Tuning a helical minibinder against FlgN

The target is FlgN, a flagellar protein from Paenibacillus harenae. The site runs mostly along its helices, where leucines and isoleucines alternate with polar and charged side chains. Our binder has 85 residues, forming two helices joined by a short loop. All structures and outcomes here are computed predictions, not measurements, and may not reflect real binding.

Target sequence: MTVSKVVETLNRLAETHESLLQTGLEKKRAIIEKDLDTLMRIMRLETKLVKEITTLDLERVVAIRRLMVEKGVKNRINSTYRQLMGVVFVPEERLQLQTVHERLERTLKELKQLNDLNQSLLNQSLDFIQFSIELFVSPEDESYTYKHPSAISSDSNRFGSYNTKA

Starting binder: GKKAIKEMIEFIRELIDQVEILIFVVEFEIQWVKVIIKSYDKFFDDGQAKELKIQLKILEKIDKALKKLLKFLEKILKKLEKKKR

Predicted starting complex, target first:
Amino acid sequence: MTVSKVVETLNRLAETHESLLQTGLEKKRAIIEKDLDTLMRIMRLETKLVKEITTLDLERVVAIRRLMVEKGVKNRINSTYRQLMGVVFVPEERLQLQTVHERLERTLKELKQLNDLNQSLLNQSLDFIQFSIELFVSPEDESYTYKHPSAISSDSNRFGSYNTKA
Amino acid sequence: GKKAIKEMIEFIRELIDQVEILIFVVEFEIQWVKVIIKSYDKFFDDGQAKELKIQLKILEKIDKALKKLLKFLEKILKKLEKKKR
């Protein structure tokens, strides 16, 4: 009974994380295509999913704590998967917990991979914008270049002199 | 002359729009990555949250870079709009 509640809660967490993964793939396409309407819709859906994860995580903590107390392990606020498996001995229950744990691990790995790809795309977008500015700005008017560390102090000093003469 | 300045203004405005969208996306992604880190940090003993924390630092760095770029573009736009008059 108590193990089934833990398994149910972990499965709901896995499903919510899988939904977040699916929306993240669609978000990537919307960023590339500059589809603002689709992007806003996806981010509203992601907000709902993140709120559900927060709620389910609290339910997980409560369900696991109840199980640990029933098994004679008291005064633990949070218990790890391995600690949980240390008190569950029925083979069918262990298999259920192992299956959902593997599901969560797979989903987390996929979310990390998607985030790596999104970060690469964001960096490429940043580099493209910086390159575009350099092509548009004349070499003789390089006081507006973004990446030059001395540009802030150099631009301020040179701009002050220029504005005085203008 | 004036046609070149008008084209520069339009180009800079388009870049500003792109950067604003990217900042919006990055800041939202930072928030949900934090929620995922919190959700998994105590349940998994295998260090999975460490990789997410590294990814979070990278996202925060991208956010800062985008904000600096936005300020730079806004300064350029303001100067170009003065020259247009």

Each design adds binder mutations to the current lead, initially the starting binder, and is compared with that lead.

1. What would you expect from K42M + L52A + Q55L? Result: Expect much weaker binding. In the first helix, position 42 shifts from target N78 to R60. In the second, A52 no longer reaches target K112, and L55 gives up glutamine's hydrogen bonds to K112, D116 and Q119. Leucine's side chain cannot hydrogen-bond, so it probably suits this polar patch poorly.

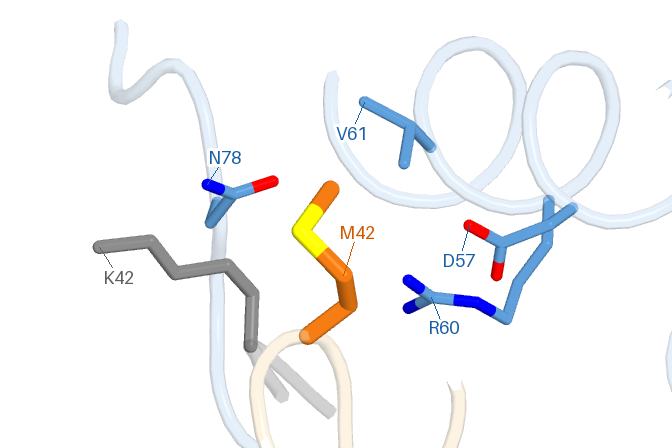
K42M near target D57, R60 and N78, with the old side chain gray, the new one orange and target residues blue. In every panel, a dashed line is a polar contact in that particular model; only those that persist from model to model count as bonds in the text.

2. Is the F11M + V25W + L52Q variant going to bind worse? Result: Yes, it is predicted to be far worse. M11 keeps target F136 but loses S132. Bulky W25 leaves target L39 and reaches N118, L121 and L122, while Q52 only grazes K112. Both large setbacks so far remove the binder's L52, which hints that its packing against the lysine matters, though neither isolates it.

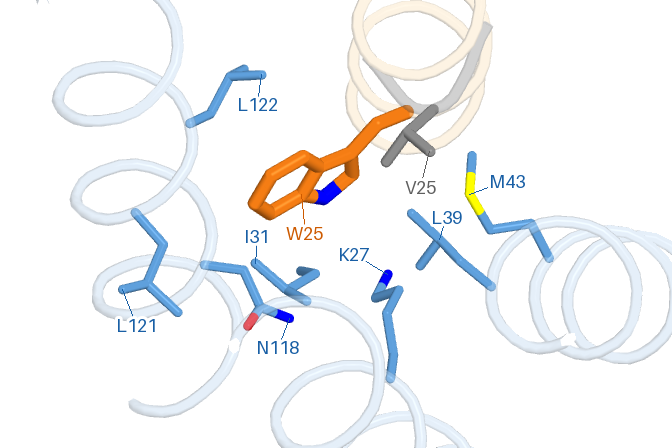
V25W among target I31, L39, N118, L121 and L122.

3. Will the target be bound less tightly after F28N + S39Y? Result: No, about equally tightly in the prediction, and the lead stays. Midway along the first helix, N28 retains target M43 but drops E46 and T47. Y39 trades serine's hydrogen bond to target D57 for packing against L13, H17 and D57. The gains and losses may cancel.

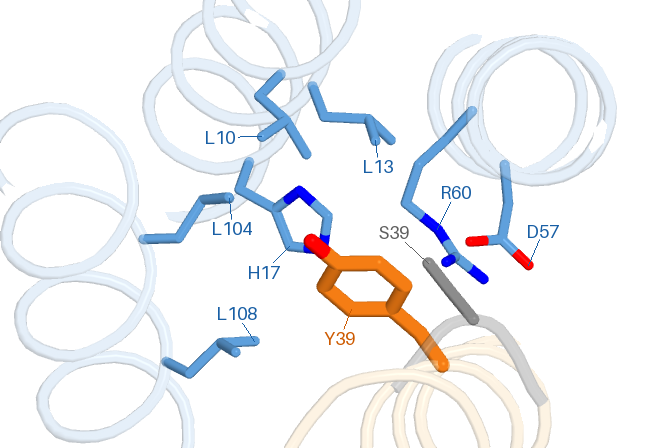
S39Y beside target L13, H17 and D57.

4. If S39G + I62P + L69I were the only differences from the current lead, would binding remain the same? Result: No, it is expected to decrease. G39 loses the hydrogen bond to target D57, P62 largely withdraws from Q119, L122 and N123, and position 69 moves from I129 to I133. Glycine and proline both tend to destabilize helices, so the cost may include the binder's own fold.

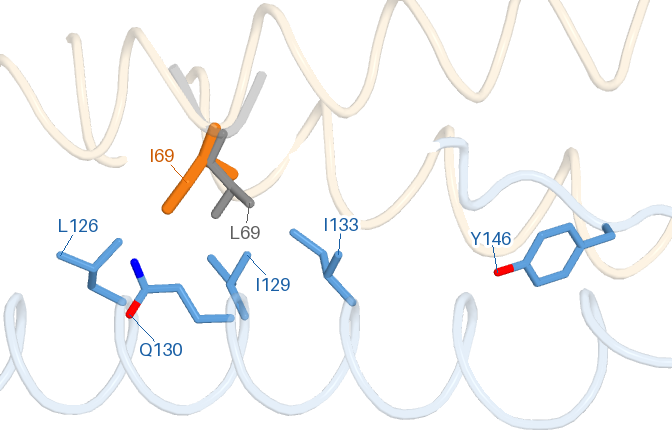
L69I near target I129 and I133.

5. Does L15I + V25N + I58M help or hurt? Result: It hurts predicted binding. I15 only brushes target I129 and I133, where leucine packed, and M58 loses Q119. N25 leaves target I31 and L39 for K27. A polar amide is a plausible mismatch for that greasy pair, although all three mutations shed packing.

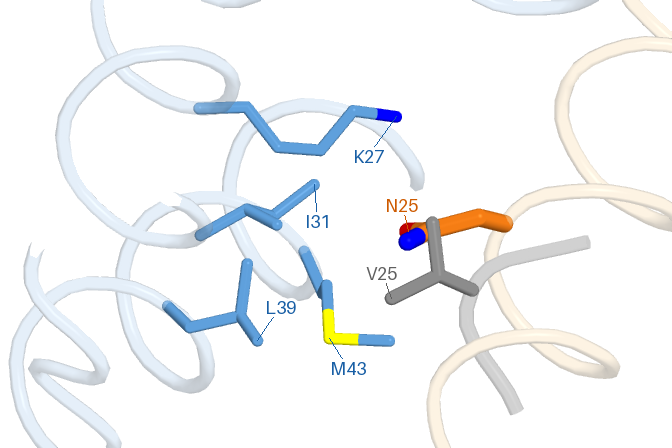
V25N with target K27, I31 and L39.

6. What would you expect from I36L + I58T? Result: Expect stronger binding, probably, making this the current lead. Position 36 in the first helix makes only glancing contacts before and after, and T58 in the second rests on target Q119 as isoleucine did. Nearby, the binder's Y40 gains a hydrogen bond to target H17, while its S39 loses one to D57. These contacts do not clearly explain the gain.

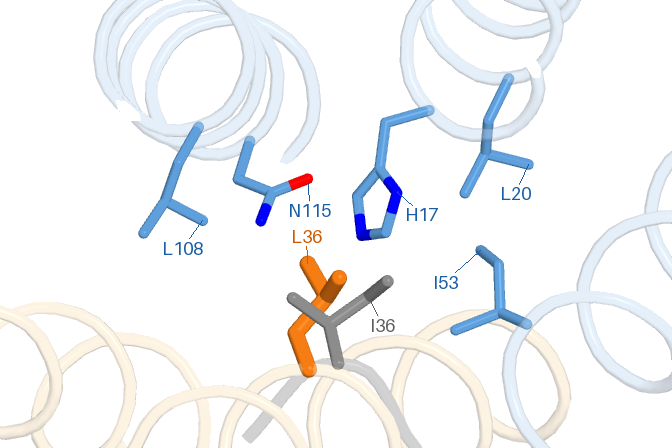
I36L near target H17, L20, L108 and N115.

7. Is the F43Y + L69A + I76K variant going to bind worse? Result: No, it is predicted to bind better, and all three mutations carry forward. At the end of the first helix, Y43 keeps an aromatic ring against target R60, I64 and Y81 and adds a hydrogen bond to H101. A69 leaves target I129, Q130 and I133 for Y144. K76 packs against target V137 and forms a salt bridge with E140, where isoleucine had no lasting partner. The binder's M8, F11 and I12 also reach V137, suggesting that this end settles more closely.

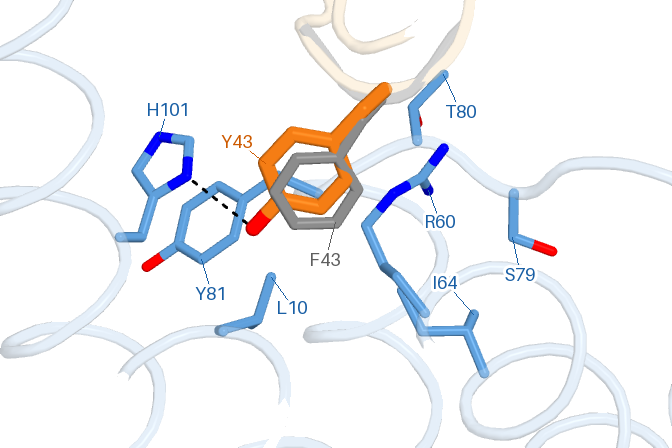
F43Y among target R60, I64, Y81 and H101.

8. Will the target be bound less tightly after F11Y + K42M + L66D? Result: Yes, less tightly according to the model. Y11 keeps target F136 and V137 and hydrogen-bonds to S132, while M42 still touches N78. In the second helix, D66 nearly loses target L126. Putting a charge where two leucines met seems the likeliest cost.

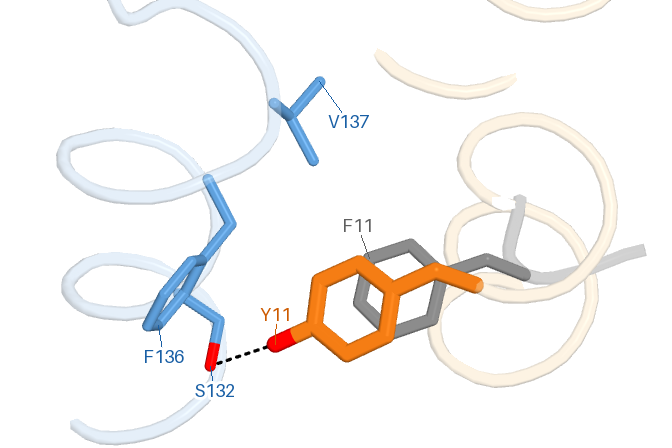
F11Y against target S132, F136 and V137.

9. With V35F + Q55S as the only changes, would binding remain the same? Result: No, it is predicted to decrease. F35 keeps target I53 but loses V50. S55 reduces glutamine's network with target K112, N115, D116 and Q119 to a hydrogen bond with Q119. The binder's Y43 also loses its backbone hydrogen bond to target Y81, so the larger ring at 35 may be displacing the first helix.

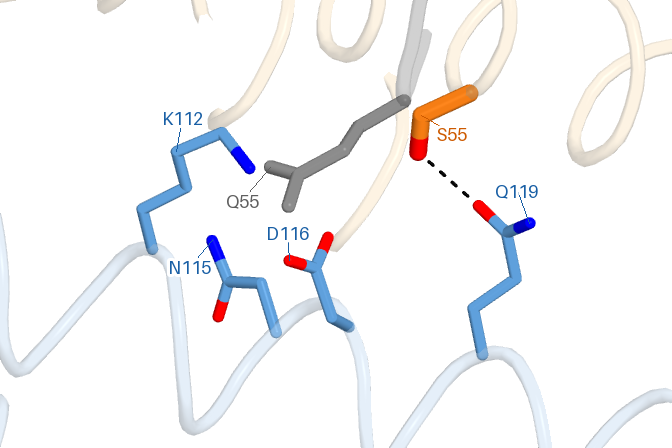
Q55S facing target K112, N115, D116 and Q119.

10. Does F28N + Q55A + A69F help or hurt? Result: It hurts, by prediction. N28 hydrogen-bonds to target E46, and F69 spreads over L126, I129, Q130, I133 and N163. A55, however, holds target Q119 only through its backbone. The extra packing may not repay the lost polar contacts, or the ring at 69 may itself crowd the site.

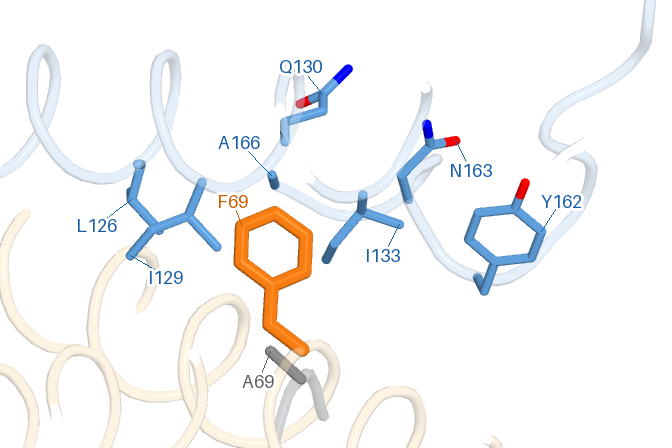
A69F near target L126, I129, Q130, I133 and N163.

11. What would you expect from L22D + D45S + Q55A? Result: Expect weaker binding, likely. D22 gains a hydrogen bond to target S125 but brings a charge against L122. In the loop, S45 loses aspartate's hydrogen bonds to target T80 and R82. A55 again keeps only a backbone bond to target Q119. Any of the three could contribute.

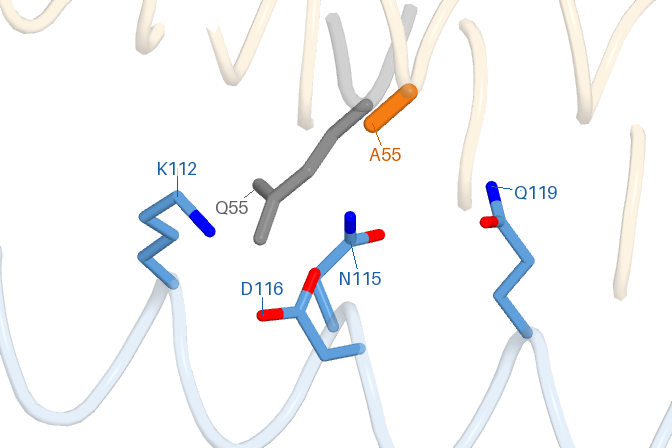
Q55A opposite target K112, N115, D116 and Q119.

12. Is the Q18H + Q55R + I62T variant going to bind worse? Result: Yes, the prediction is worse. Position 18 remains at the fringe of the interface. R55 forms a salt bridge with target D116 but also sits near the positive K112, which may offset the attraction. T62 slips from target L122 and N123 to L126, and the start of the first helix loses V137.

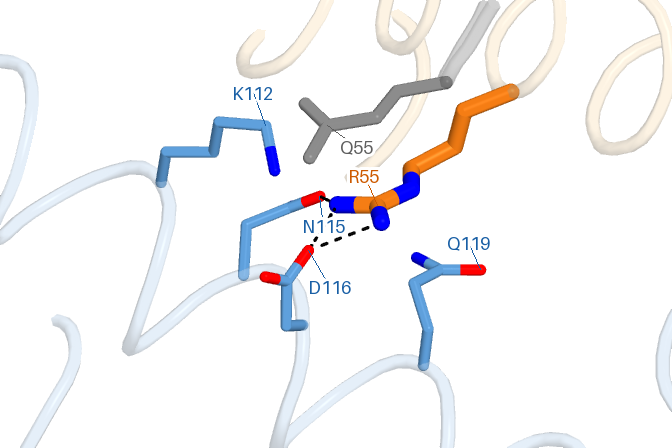
Q55R near target K112, N115, D116 and Q119.

13. Will the target be bound less tightly after Y40W + L66I + F72M? Result: No, modelled binding is about equal, and the lead is unchanged. W40 keeps tyrosine's hydrogen bond to target H17 and extends to L13 and R60. I66 still packs against target L126, and M72 retains I133 and Y144. These swaps preserve hydrophobic character, which may be why they are tolerated.

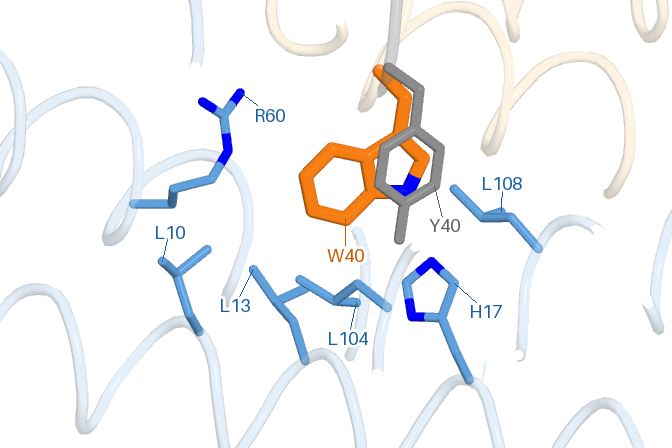
Y40W among target L13, H17, R60, L104 and L108.

14. If F28N + W32I + Q55S were the only differences, would binding remain the same? Result: No, it is expected to increase, and this becomes the current lead. N28 now hydrogen-bonds to target K27 while touching M43. I32 keeps target L20 and adds E46, giving up tryptophan's V50, L111 and N115. S55 hydrogen-bonds to target Q119. F28N and Q55S both appeared earlier in designs that did not improve, so W32I or the combination may be responsible. Less bulk could let the helix seat better.

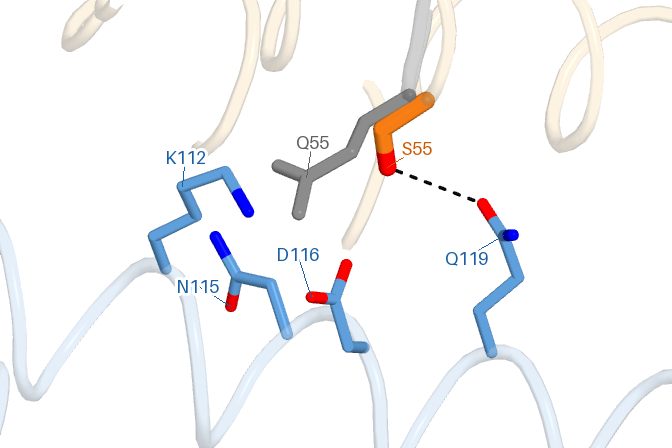
Q55S beside target N115 and Q119.

15. Does F24L + V25I + F44V help or hurt? Result: It helps predicted binding, and the lead takes all three. L24 packs against target M40, whereas phenylalanine only skimmed M43. I25 keeps target L39 and L122 and trades M43 for I31. In the loop, V44 keeps target E105 and L108, exchanging H101 and L104 for K109. Isoleucine at 25 plausibly fills a hydrophobic space for which tryptophan was too large and asparagine too polar.

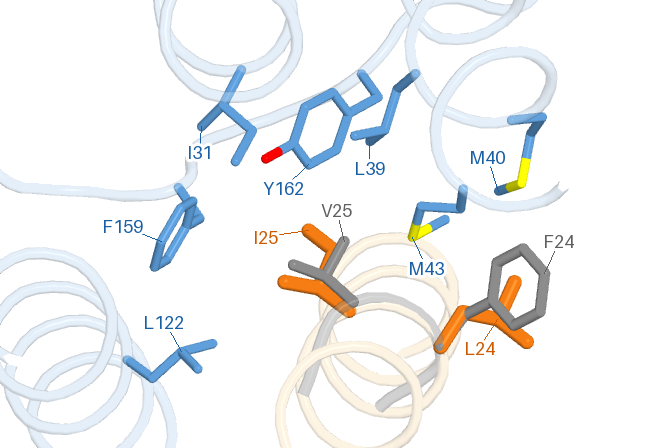
V25I and F24L near target I31, L39, M40, M43 and L122.

16. What would you expect from V26W + V33Y + S55L? Result: Expect weaker binding. W26 extends from target L122 to N123 and L126, and Y33 gains packing against N115 and Q119 plus a hydrogen bond to N115's backbone. But L55 loses serine's hydrogen bonds to those two residues, and the binder's L22, L24 and E29 lose contacts too. The new rings may push the first helix out of place.

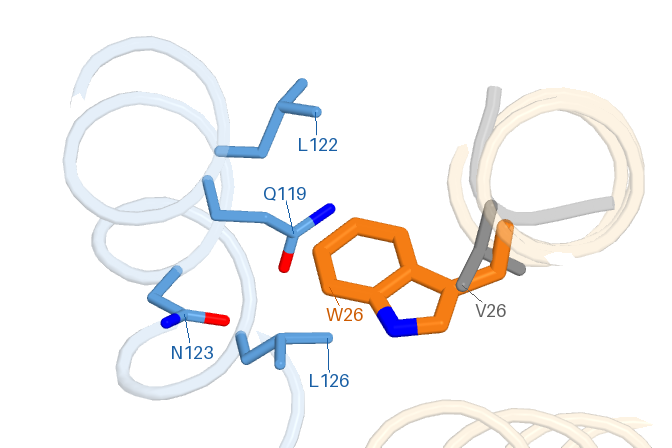
V26W against target L122, N123 and L126.

The best design overall is design 15, with a confidently modelled interface and far better predicted binding than the start. It carries F24L + V25I + F28N + W32I + I36L + F43Y + F44V + Q55S + I58T + L69A + I76K.

Final binder: GKKAIKEMIEFIRELIDQVEILILIVENEIQIVKVLIKSYDKYVDDGQAKELKISLKTLEKIDKALKKALKFLEKKLKKLEKKKR

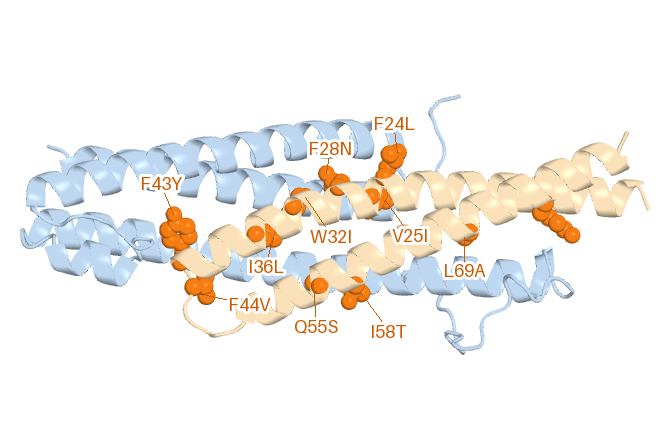
The final complex, with the target pale blue, the binder pale orange and side chains that differ from the start as orange spheres.

So what does FlgN want? Mutations always came in groups, so single-position lessons are inferences. The predictions favor medium-sized hydrophobic side chains through the middle of the binder's first helix: L24 on target M40, I25 on I31, L39 and L122, I32 on L20, and V35 on V50 and I53. At one end, the binder's Y43 lies against target L10, H101 and L104, with V44 on L108. At the other, its M8, F11 and I12 cover target F136 and V137. Its second helix sets L52 against target K112, I62 and L66 against L126, and F72 and L73 against I133, with a small A69 between them.

Polar target patches favor hydrogen-bonding partners: binder N28 and E29 for target K27, binder S39 for H17, and serine or glutamine at binder position 55 for N115 and Q119. Every design placing leucine, alanine or arginine at 55 is predicted to bind worse. The predictions also argue against large rings at binder positions 25, 26, 33, 35 and 69, aspartate at 22 or 66, glycine or proline within the helices, and replacing L52 or I62.